# Designing a three-helix minibinder against Holin

The target is Holin; the sequence used may be a single domain of it.

Target sequence: MARQRKEPLEVLTDIIAKRQPLSLRDVRYYAHCYVAMREWSAEEMYAFVREHFSVDEKNKVTLRVE

Starting binder, an 84-residue minibinder: SSEEEFERAFERFILLALRVIFGERASDEAKLRFVDIMKENKEKFEDIILALDRIESESELARAQLEVVDKNPELKSLIRRALQ

Predicted starting complex, target first:
């Protein structure tokens, strides 16, 4: 068990970096594995993902490229 | 459509399993492996997943899910792989 809880952005970055491209629904499945994001509503999570990551017209999520 | 119904049922199955089968004691890594494994195998369990989704009561659903896992050797095996 980790001694420190990861922050939501770090959690999502880990998920997406390892698994991209993946759907928004899939991101939610993996995010629920972490305490930091377990209580987030779908709407909150999707808004946060769209704010920080690339989401295409088919709702596939990837890391942003500078 | 029936594809959307299955996707919602699968989501409900996964989120409940993370809470009642894996719980707080299972590592994040085990939970992540479980999601990976189930996504690769979800069509195999479509009938079971849809049948469980007909249960509206969350407490009844939790009990039914545990029973299904206990009585389905292949599903139990997949869960054991995740916990490894």
């Amino acid at each position: 068990m980790a001694r420190q809880r990861k922050e939501p952005l770090e959690v999502l970055t880990d998920i997406i970096a390892k698994r991209q491209p993946l759907s928004l629904r899939d991101v939610r499945y993996y995010a629920h594995c972490y305490v930091a994001m377990r209580e987030w509503s779908a709407e909150e999570m999707y808004a946060f993902v769209r704010e920080h990551f690339s989401v295409d017209e088919k709702n596939k999520v990837t890391l942003r490229v500078e | 459509s029936s594809e959307e119904e299955f996707e919602r049922a699968f989501e409900r199955f996964i989120l409940l399993a993370l809470r009642v089968i894996f719980g707080e004691r299972a590592s994040d890594e085990a939970k992540l492996r479980f999601v990976d494994i189930m996504k690769e195998n979800k069509e195999k369990f479509e009938d079971i997943i849809l049948a469980l989704d007909r249960i509206e009561s969350e407490s009844e659903l939790a009990r039914a899910q545990l029973e299904v896992v206990d009585k389905n050797p292949e599903l139990k095996s997949l869960i054991r792989r995740a916990l490894q």

All structures and outcomes described here are computed: each effect is a structure prediction model's judgement of the interface, and no experiment has confirmed any of them.

## Helix 2 beside Arg19, helix 1 beside Cys33

The first mutant is D36F. Asp36 sits on the binder's helix 2, where it forms a salt bridge with the target's Arg19, hydrogen-bonds to the target's Tyr30 and rests against that same ring. With phenylalanine here, the modelled interface deteriorates, and the starting design remains the current lead. The model no longer settles on a reliable placement, so there are no new contacts to read. A likely reason is charge: phenylalanine is aromatic and could in principle sit against a tyrosine, but it cannot pair with an arginine.

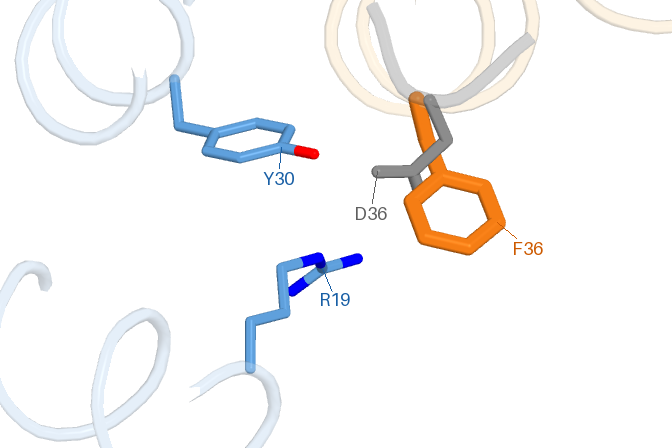
Close-up of D36F, with the old side chain in gray, the new one in orange and the target's Arg19 and Tyr30 in blue. Dashes in these pictures mark polar contacts in a single prediction; some don't hold up in repeat predictions, and the text doesn't count them.

The next mutant, L18F/E24R, changes two places on the binder. Leu18 lies on helix 1 and packs against the target's His32 and Cys33; Glu24 is in the loop after that helix and has no lasting contact with the target. Predicted binding is weaker with the pair, and neither edit is kept. The binding pose becomes uncertain, which hides what either new side chain would do. Phenylalanine is bulkier than leucine and may not fit the same space, but this mutant cannot separate that from the charge reversal at position 24.

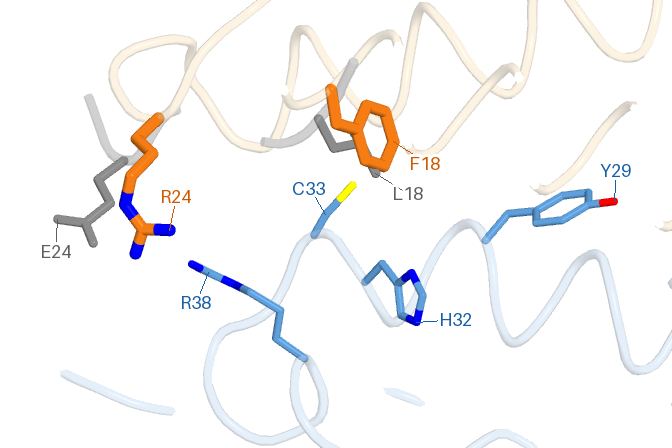
Close-up of L18F/E24R with the target's Tyr29, His32, Cys33 and Arg38.

L18Y tests the same helix 1 position alone, again replacing the leucine that covers the target's His32 and Cys33. The result is a worse predicted interface than the current lead's, so Leu18 stays. Once more the model cannot place the partners dependably. Tyrosine is both larger than leucine and partly polar, and either property could disturb a spot occupied by a compact, oily side chain.

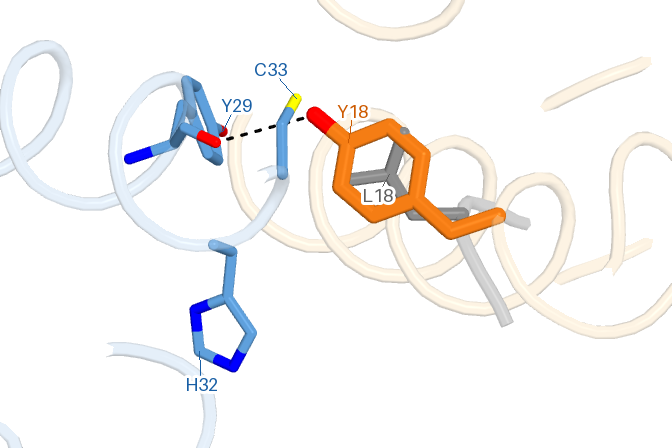
Close-up of L18Y with the target's Tyr29, His32 and Cys33.

## The arginine pair and the tyrosine surface

E11K reverses a charge on helix 1. In the current lead, Glu11 forms salt bridges with two target arginines, Arg25 and Arg28, and its side chain also lies against the target's Tyr29. The modelled interface deteriorates with lysine, and Glu11 is retained. No trustworthy pose emerges for the mutant. The probable cause is plain electrostatics: a positive side chain would face two positive ones where a negative one had been pairing with them.

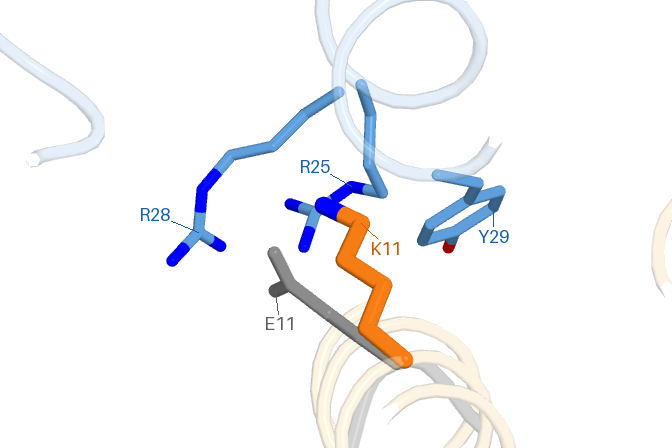
Close-up of E11K, the mutant laid onto the earlier design's pose, with the target's Arg25, Arg28 and Tyr29.

R19K/K39P joins a conservative edit to a drastic one. The binder's own Arg19, on helix 1, has no steady contact with the target. Lys39, on helix 2, forms a salt bridge with the target's Asp26 and packs against both Asp26 and Tyr30. Predicted binding is weaker, and both edits are dropped. The mutant's arrangement on the target is not resolved with confidence. Proline has no charge to offer Asp26 and tends to disrupt helices, so K39P is the more suspect edit, though the pair does not prove it.

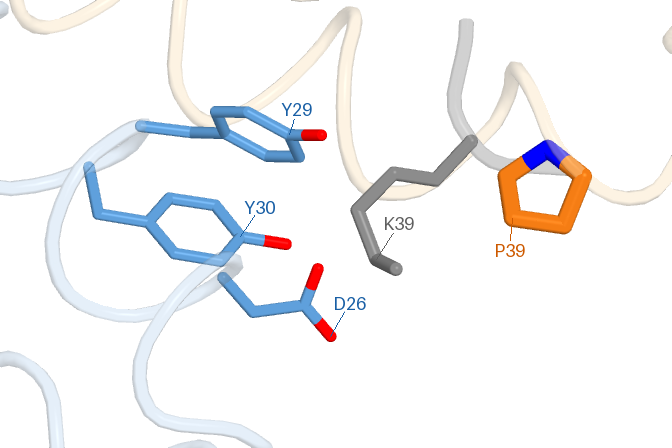
Close-up of K39P, from the mutant R19K/K39P laid onto the earlier design's pose, with the target's Asp26, Tyr29 and Tyr30.

E7K/L32K places two lysines on the binder. Glu7, near the start of helix 1, only grazes the target's Arg25 and Tyr29. Leu32, on helix 2, is far more engaged, packing against Tyr30, Cys33 and Tyr34 of the target. Against the current lead, this mutant has a poorer modelled interface and is set aside. Its contacts cannot be read, because the pose is unreliable. Lysine at 32 would put a charge where an oily side chain had been covering two aromatic rings; lysine at 7 would add positive charge near an arginine. Either could contribute.

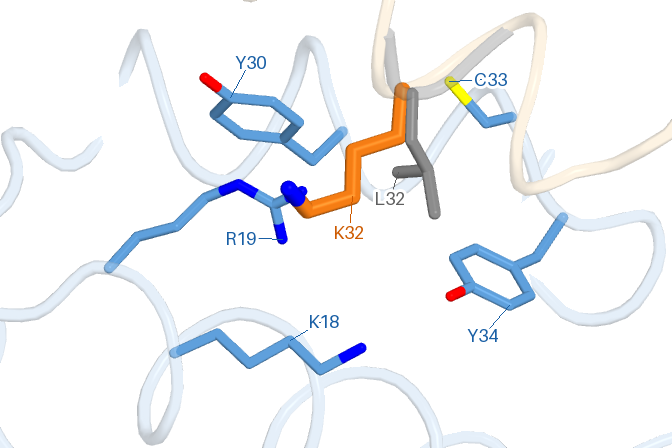
Close-up of L32K, from the mutant E7K/L32K laid onto the earlier design's pose, with the target's Lys18, Arg19, Tyr30, Cys33 and Tyr34.

F10L/D28N edits both binding helices. Phe10, on helix 1, stacks its bulk against the target's Tyr29, while Asp28, on helix 2, touches the target's Tyr34. The pair weakens predicted binding, leaving the current lead unchanged. The model offers no firm position for the mutant. Leucine is still oily but lacks an aromatic ring to set against Tyr29, and asparagine gives up a negative charge; which loss matters more is unknown.

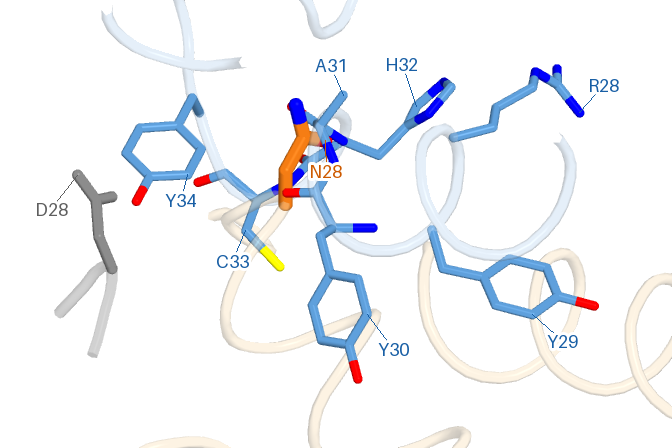
Close-up of D28N, from the mutant F10L/D28N laid onto the earlier design's pose, with the target's Arg28, Tyr29, Tyr30, Ala31, His32, Cys33 and Tyr34.

L15Q/K31I swaps polarity in opposite directions. Leu15, on helix 1, packs against the target's His32 and becomes polar. Lys31, on helix 2, packs against the target's Cys33 while its positive charge sits near that of the target's Arg38; it becomes oily. The modelled interface is worse, and neither edit is carried forward. With no dependable pose, the new contacts stay unknown. Removing the like charge near Arg38 does not rescue the pair, and the loss of an oily surface at 15 is one plausible reason.

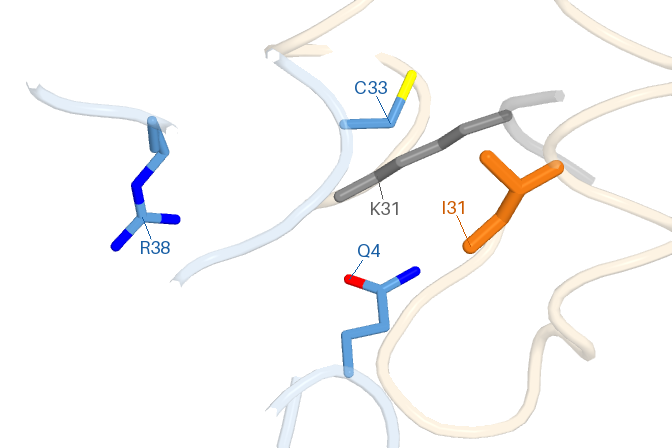
Close-up of K31I, from the mutant L15Q/K31I, with the target's Gln4, Cys33 and Arg38.

E11R returns to the helix 1 glutamate that bridges the target's Arg25 and Arg28 and rests on Tyr29. Arginine here makes a worse predicted interface, and Glu11 is kept. The placement is again too uncertain to describe. The outcome matches that of E11K, which supports the same inference: this spot beside two target arginines is poorly suited to a positive side chain, whichever one is used.

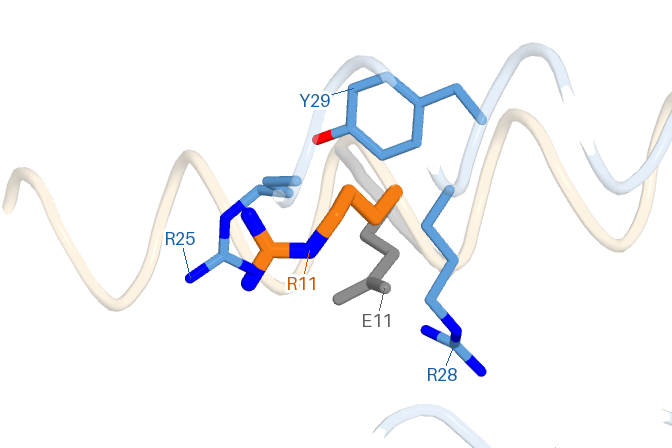
Close-up of E11R, the mutant laid onto the earlier design's pose, with the target's Arg25, Arg28 and Tyr29.

## The center of helix 2 and the start of helix 1

K31L/L61K revisits Lys31, the helix 2 residue that packs on the target's Cys33 close to the like charge of Arg38. Its partner edit is at Leu61 on helix 3, which has no steady target contact. Predicted binding is essentially unchanged, and the current lead keeps both original residues. Leu31 still packs on Cys33, and Lys61 remains uninvolved. Elsewhere, the binder's Ile14 gains packing on the target's Tyr29, while Lys39 loses its packing on Asp26 and Tyr30. These gains and losses may offset one another.

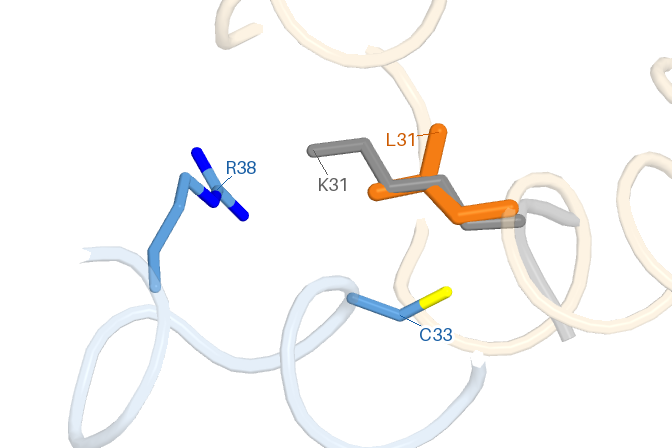
Close-up of K31L, from the mutant K31L/L61K, with the target's Cys33 and Arg38.

L32G strips the side chain from Leu32, which on helix 2 covers the target's Tyr30, Cys33 and Tyr34. The modelled interface deteriorates, so the leucine remains. No clear pose is available for comparison. Glycine has essentially no side chain to fill that space, and it also tends to loosen helices. Together with the earlier mutant carrying L32K, this fits a need for an oily side chain of real size here.

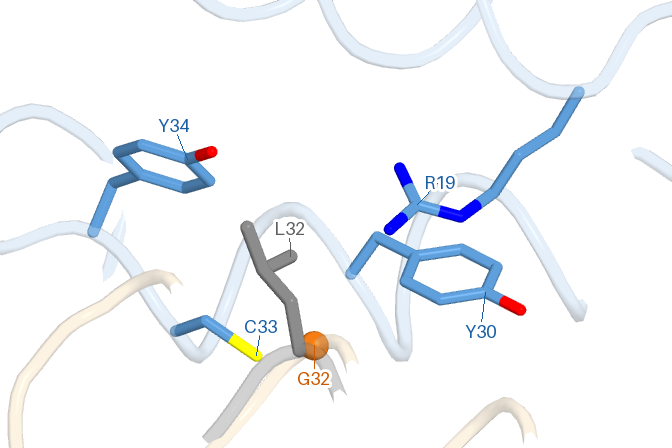
Close-up of L32G with the target's Arg19, Tyr30, Cys33 and Tyr34.

R8D/L15F changes two helix 1 positions. Arg8 makes only slight contact with the target's Arg25, a residue of the same charge. Leu15 packs on the target's His32. The modelled interface improves by a wide margin, and the mutant becomes the current lead, with both edits carried forward. Asp8 now forms a salt bridge with Arg25, and Phe15 reaches across Arg28, Tyr29 and His32. The backbone of the binder's Glu7 also gains a hydrogen bond to Arg25. An opposite charge at 8 and a broad aromatic surface at 15 both make chemical sense, but the edits arrived together and their shares cannot be separated.

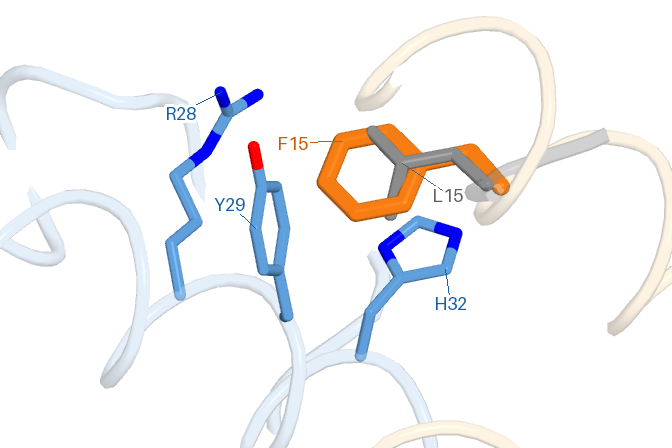
Close-up of L15F, from the mutant R8D/L15F, with the target's Arg28, Tyr29 and His32.

E11W/L18T is built on that lead. Glu11 bridges the target's Arg25 and Arg28 and packs on Tyr29; Leu18 packs on His32 and Cys33. Predicted binding is much weaker, and both original residues are retained. Trp11 keeps the contact with Tyr29 but has no charge for the arginines, and Thr18 only brushes Cys33. Glu7's backbone hydrogen bond to Arg25 disappears, as do Phe10's packing on Tyr29 and Phe15's on Arg28. Lost charge at 11 and lost oily bulk at 18 are both credible causes.

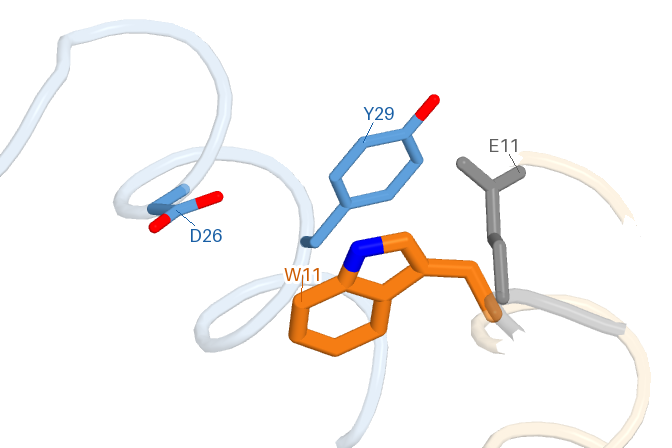
Close-up of E11W, from the mutant E11W/L18T, with the old binder laid onto the new pose and the target's Asp26 and Tyr29.

## The basic residue facing Asp26, and its neighbors

K39R exchanges one positive side chain for another on helix 2. Lys39 pairs with the target's Asp26 and packs on both Asp26 and Tyr30. The modelled interface improves greatly, and Arg39 joins Asp8 and Phe15 in the current lead. The salt bridge and both packing contacts persist, and a hydrogen bond to Tyr30 appears. Arginine's larger, multiply hydrogen-bonding head group probably lets it serve the acid and the tyrosine together.

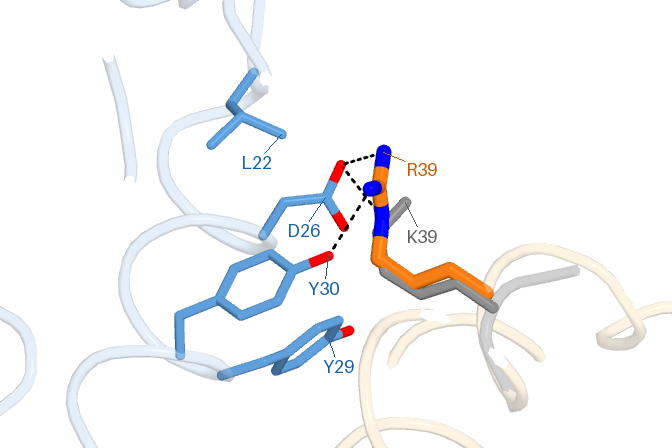
Close-up of K39R with the target's Leu22, Asp26, Tyr29 and Tyr30.

I14K alters a helix 1 residue at the margin of the contact area, where Ile14 makes only light contact with the target's Tyr29. Predicted binding falls sharply, and the isoleucine stays. The mutant's pose cannot be trusted, so the light contact alone does not explain so large an effect. One possibility is that a positive charge is unwelcome close to the target's arginine-rich surface.

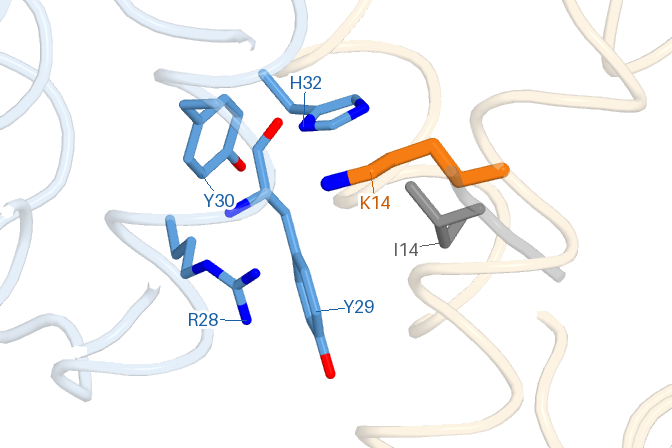
Close-up of I14K, the mutant laid onto the earlier design's pose, with the target's Arg28, Tyr29, Tyr30 and His32.

L18M makes a mild change at the helix 1 leucine that packs on the target's His32 and Cys33. The modelled interface is far worse, and Leu18 is kept. Yet Met18 packs on the same two residues. Methionine is also oily and similar in size, so the listed contacts do not explain the drop.

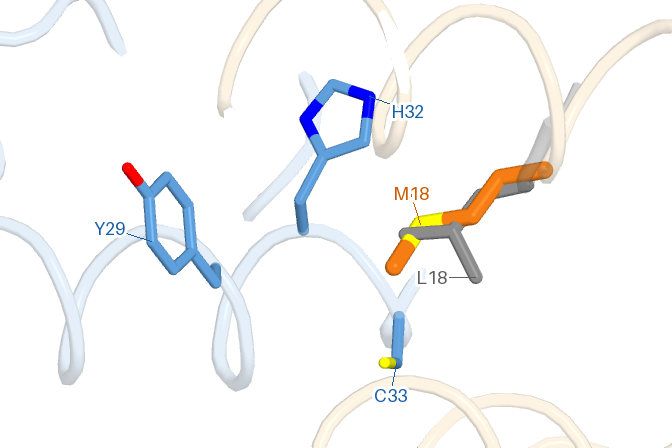
Close-up of L18M with the target's Tyr29, His32 and Cys33.

K31M/V35W edits neighboring turns of helix 2. Lys31 packs on the target's Cys33 near the like charge of Arg38, and Val35 packs on Tyr29 and Tyr30. Predicted binding is much weaker, so neither edit enters the current lead. No reliable pose shows where the new side chains go. Tryptophan is much larger than valine and may crowd the space beside the two tyrosines, but the pairing leaves the effect of K31M unresolved.

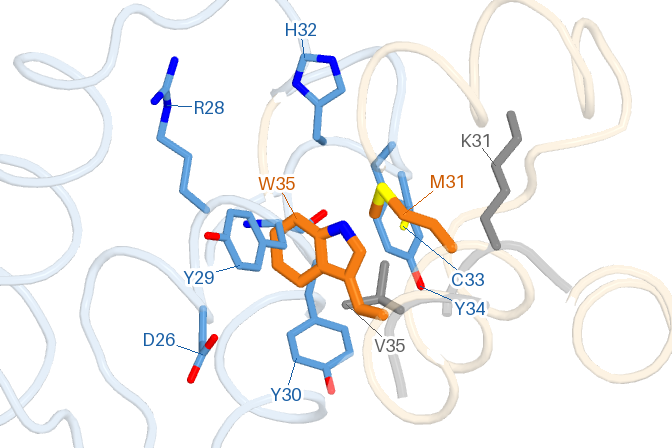
Close-up of K31M/V35W, the mutant laid onto the earlier design's pose, with the target's Asp26, Arg28, Tyr29, Tyr30, His32, Cys33 and Tyr34.

## The best design

The overall best is the starting binder with R8D, L15F and K39R. Its predicted interface is far better than the starting one, and the model places it with confidence.

Best binder sequence: SSEEEFEDAFERFIFLALRVIFGERASDEAKLRFVDIMRENKEKFEDIILALDRIESESELARAQLEVVDKNPELKSLIRRALQ

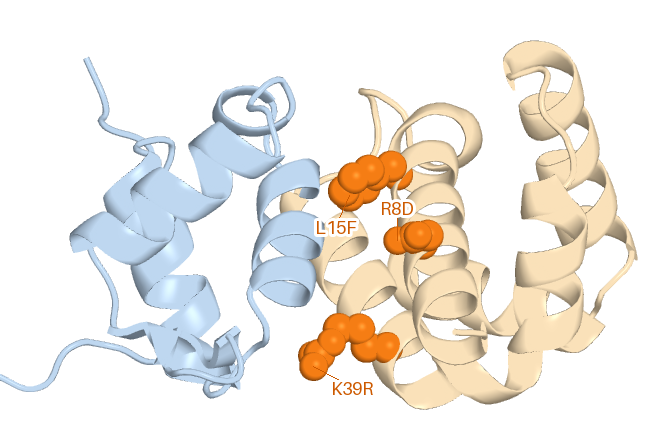
The whole final complex, with the target in pale blue, the binder in pale orange and the side chains that differ from the start as orange spheres.

## What this target wants from a binder

The predictions favor a binder that matches Holin's charges around a core of oily and aromatic contacts. On helix 1, they favor acids facing the target's arginines. Glu11 is the better-tested case: lysine and arginine each do worse alone, and tryptophan does worse alongside L18T. Asp8 pairs with Arg25 in the best design, though its benefit is not separated from that of Phe15.

On helix 2, Asp36 suits Arg19 and Tyr30, and phenylalanine is a poor replacement. Position 39 favors a positive side chain facing Asp26, with arginine predicted to be clearly better than lysine.

Between these charges, the predictions favor leucine at 32, over Tyr30, Cys33 and Tyr34, and at 18, over His32 and Cys33. Every replacement tried at 18 does worse, including methionine, for reasons the contacts leave open. Phe15 appears well suited to the surface formed by Arg28, Tyr29 and His32. Phe10 and Val35 also look worth keeping, but their replacements were tested only in pairs.

Position 31 is less settled: leucine, paired with L61K, roughly matches lysine, while isoleucine and methionine appear only in weaker pairs. The predictions advise against adding positive charge at 11 or 14, removing the side chain at 32, or assuming that a similar oily residue can replace Leu18.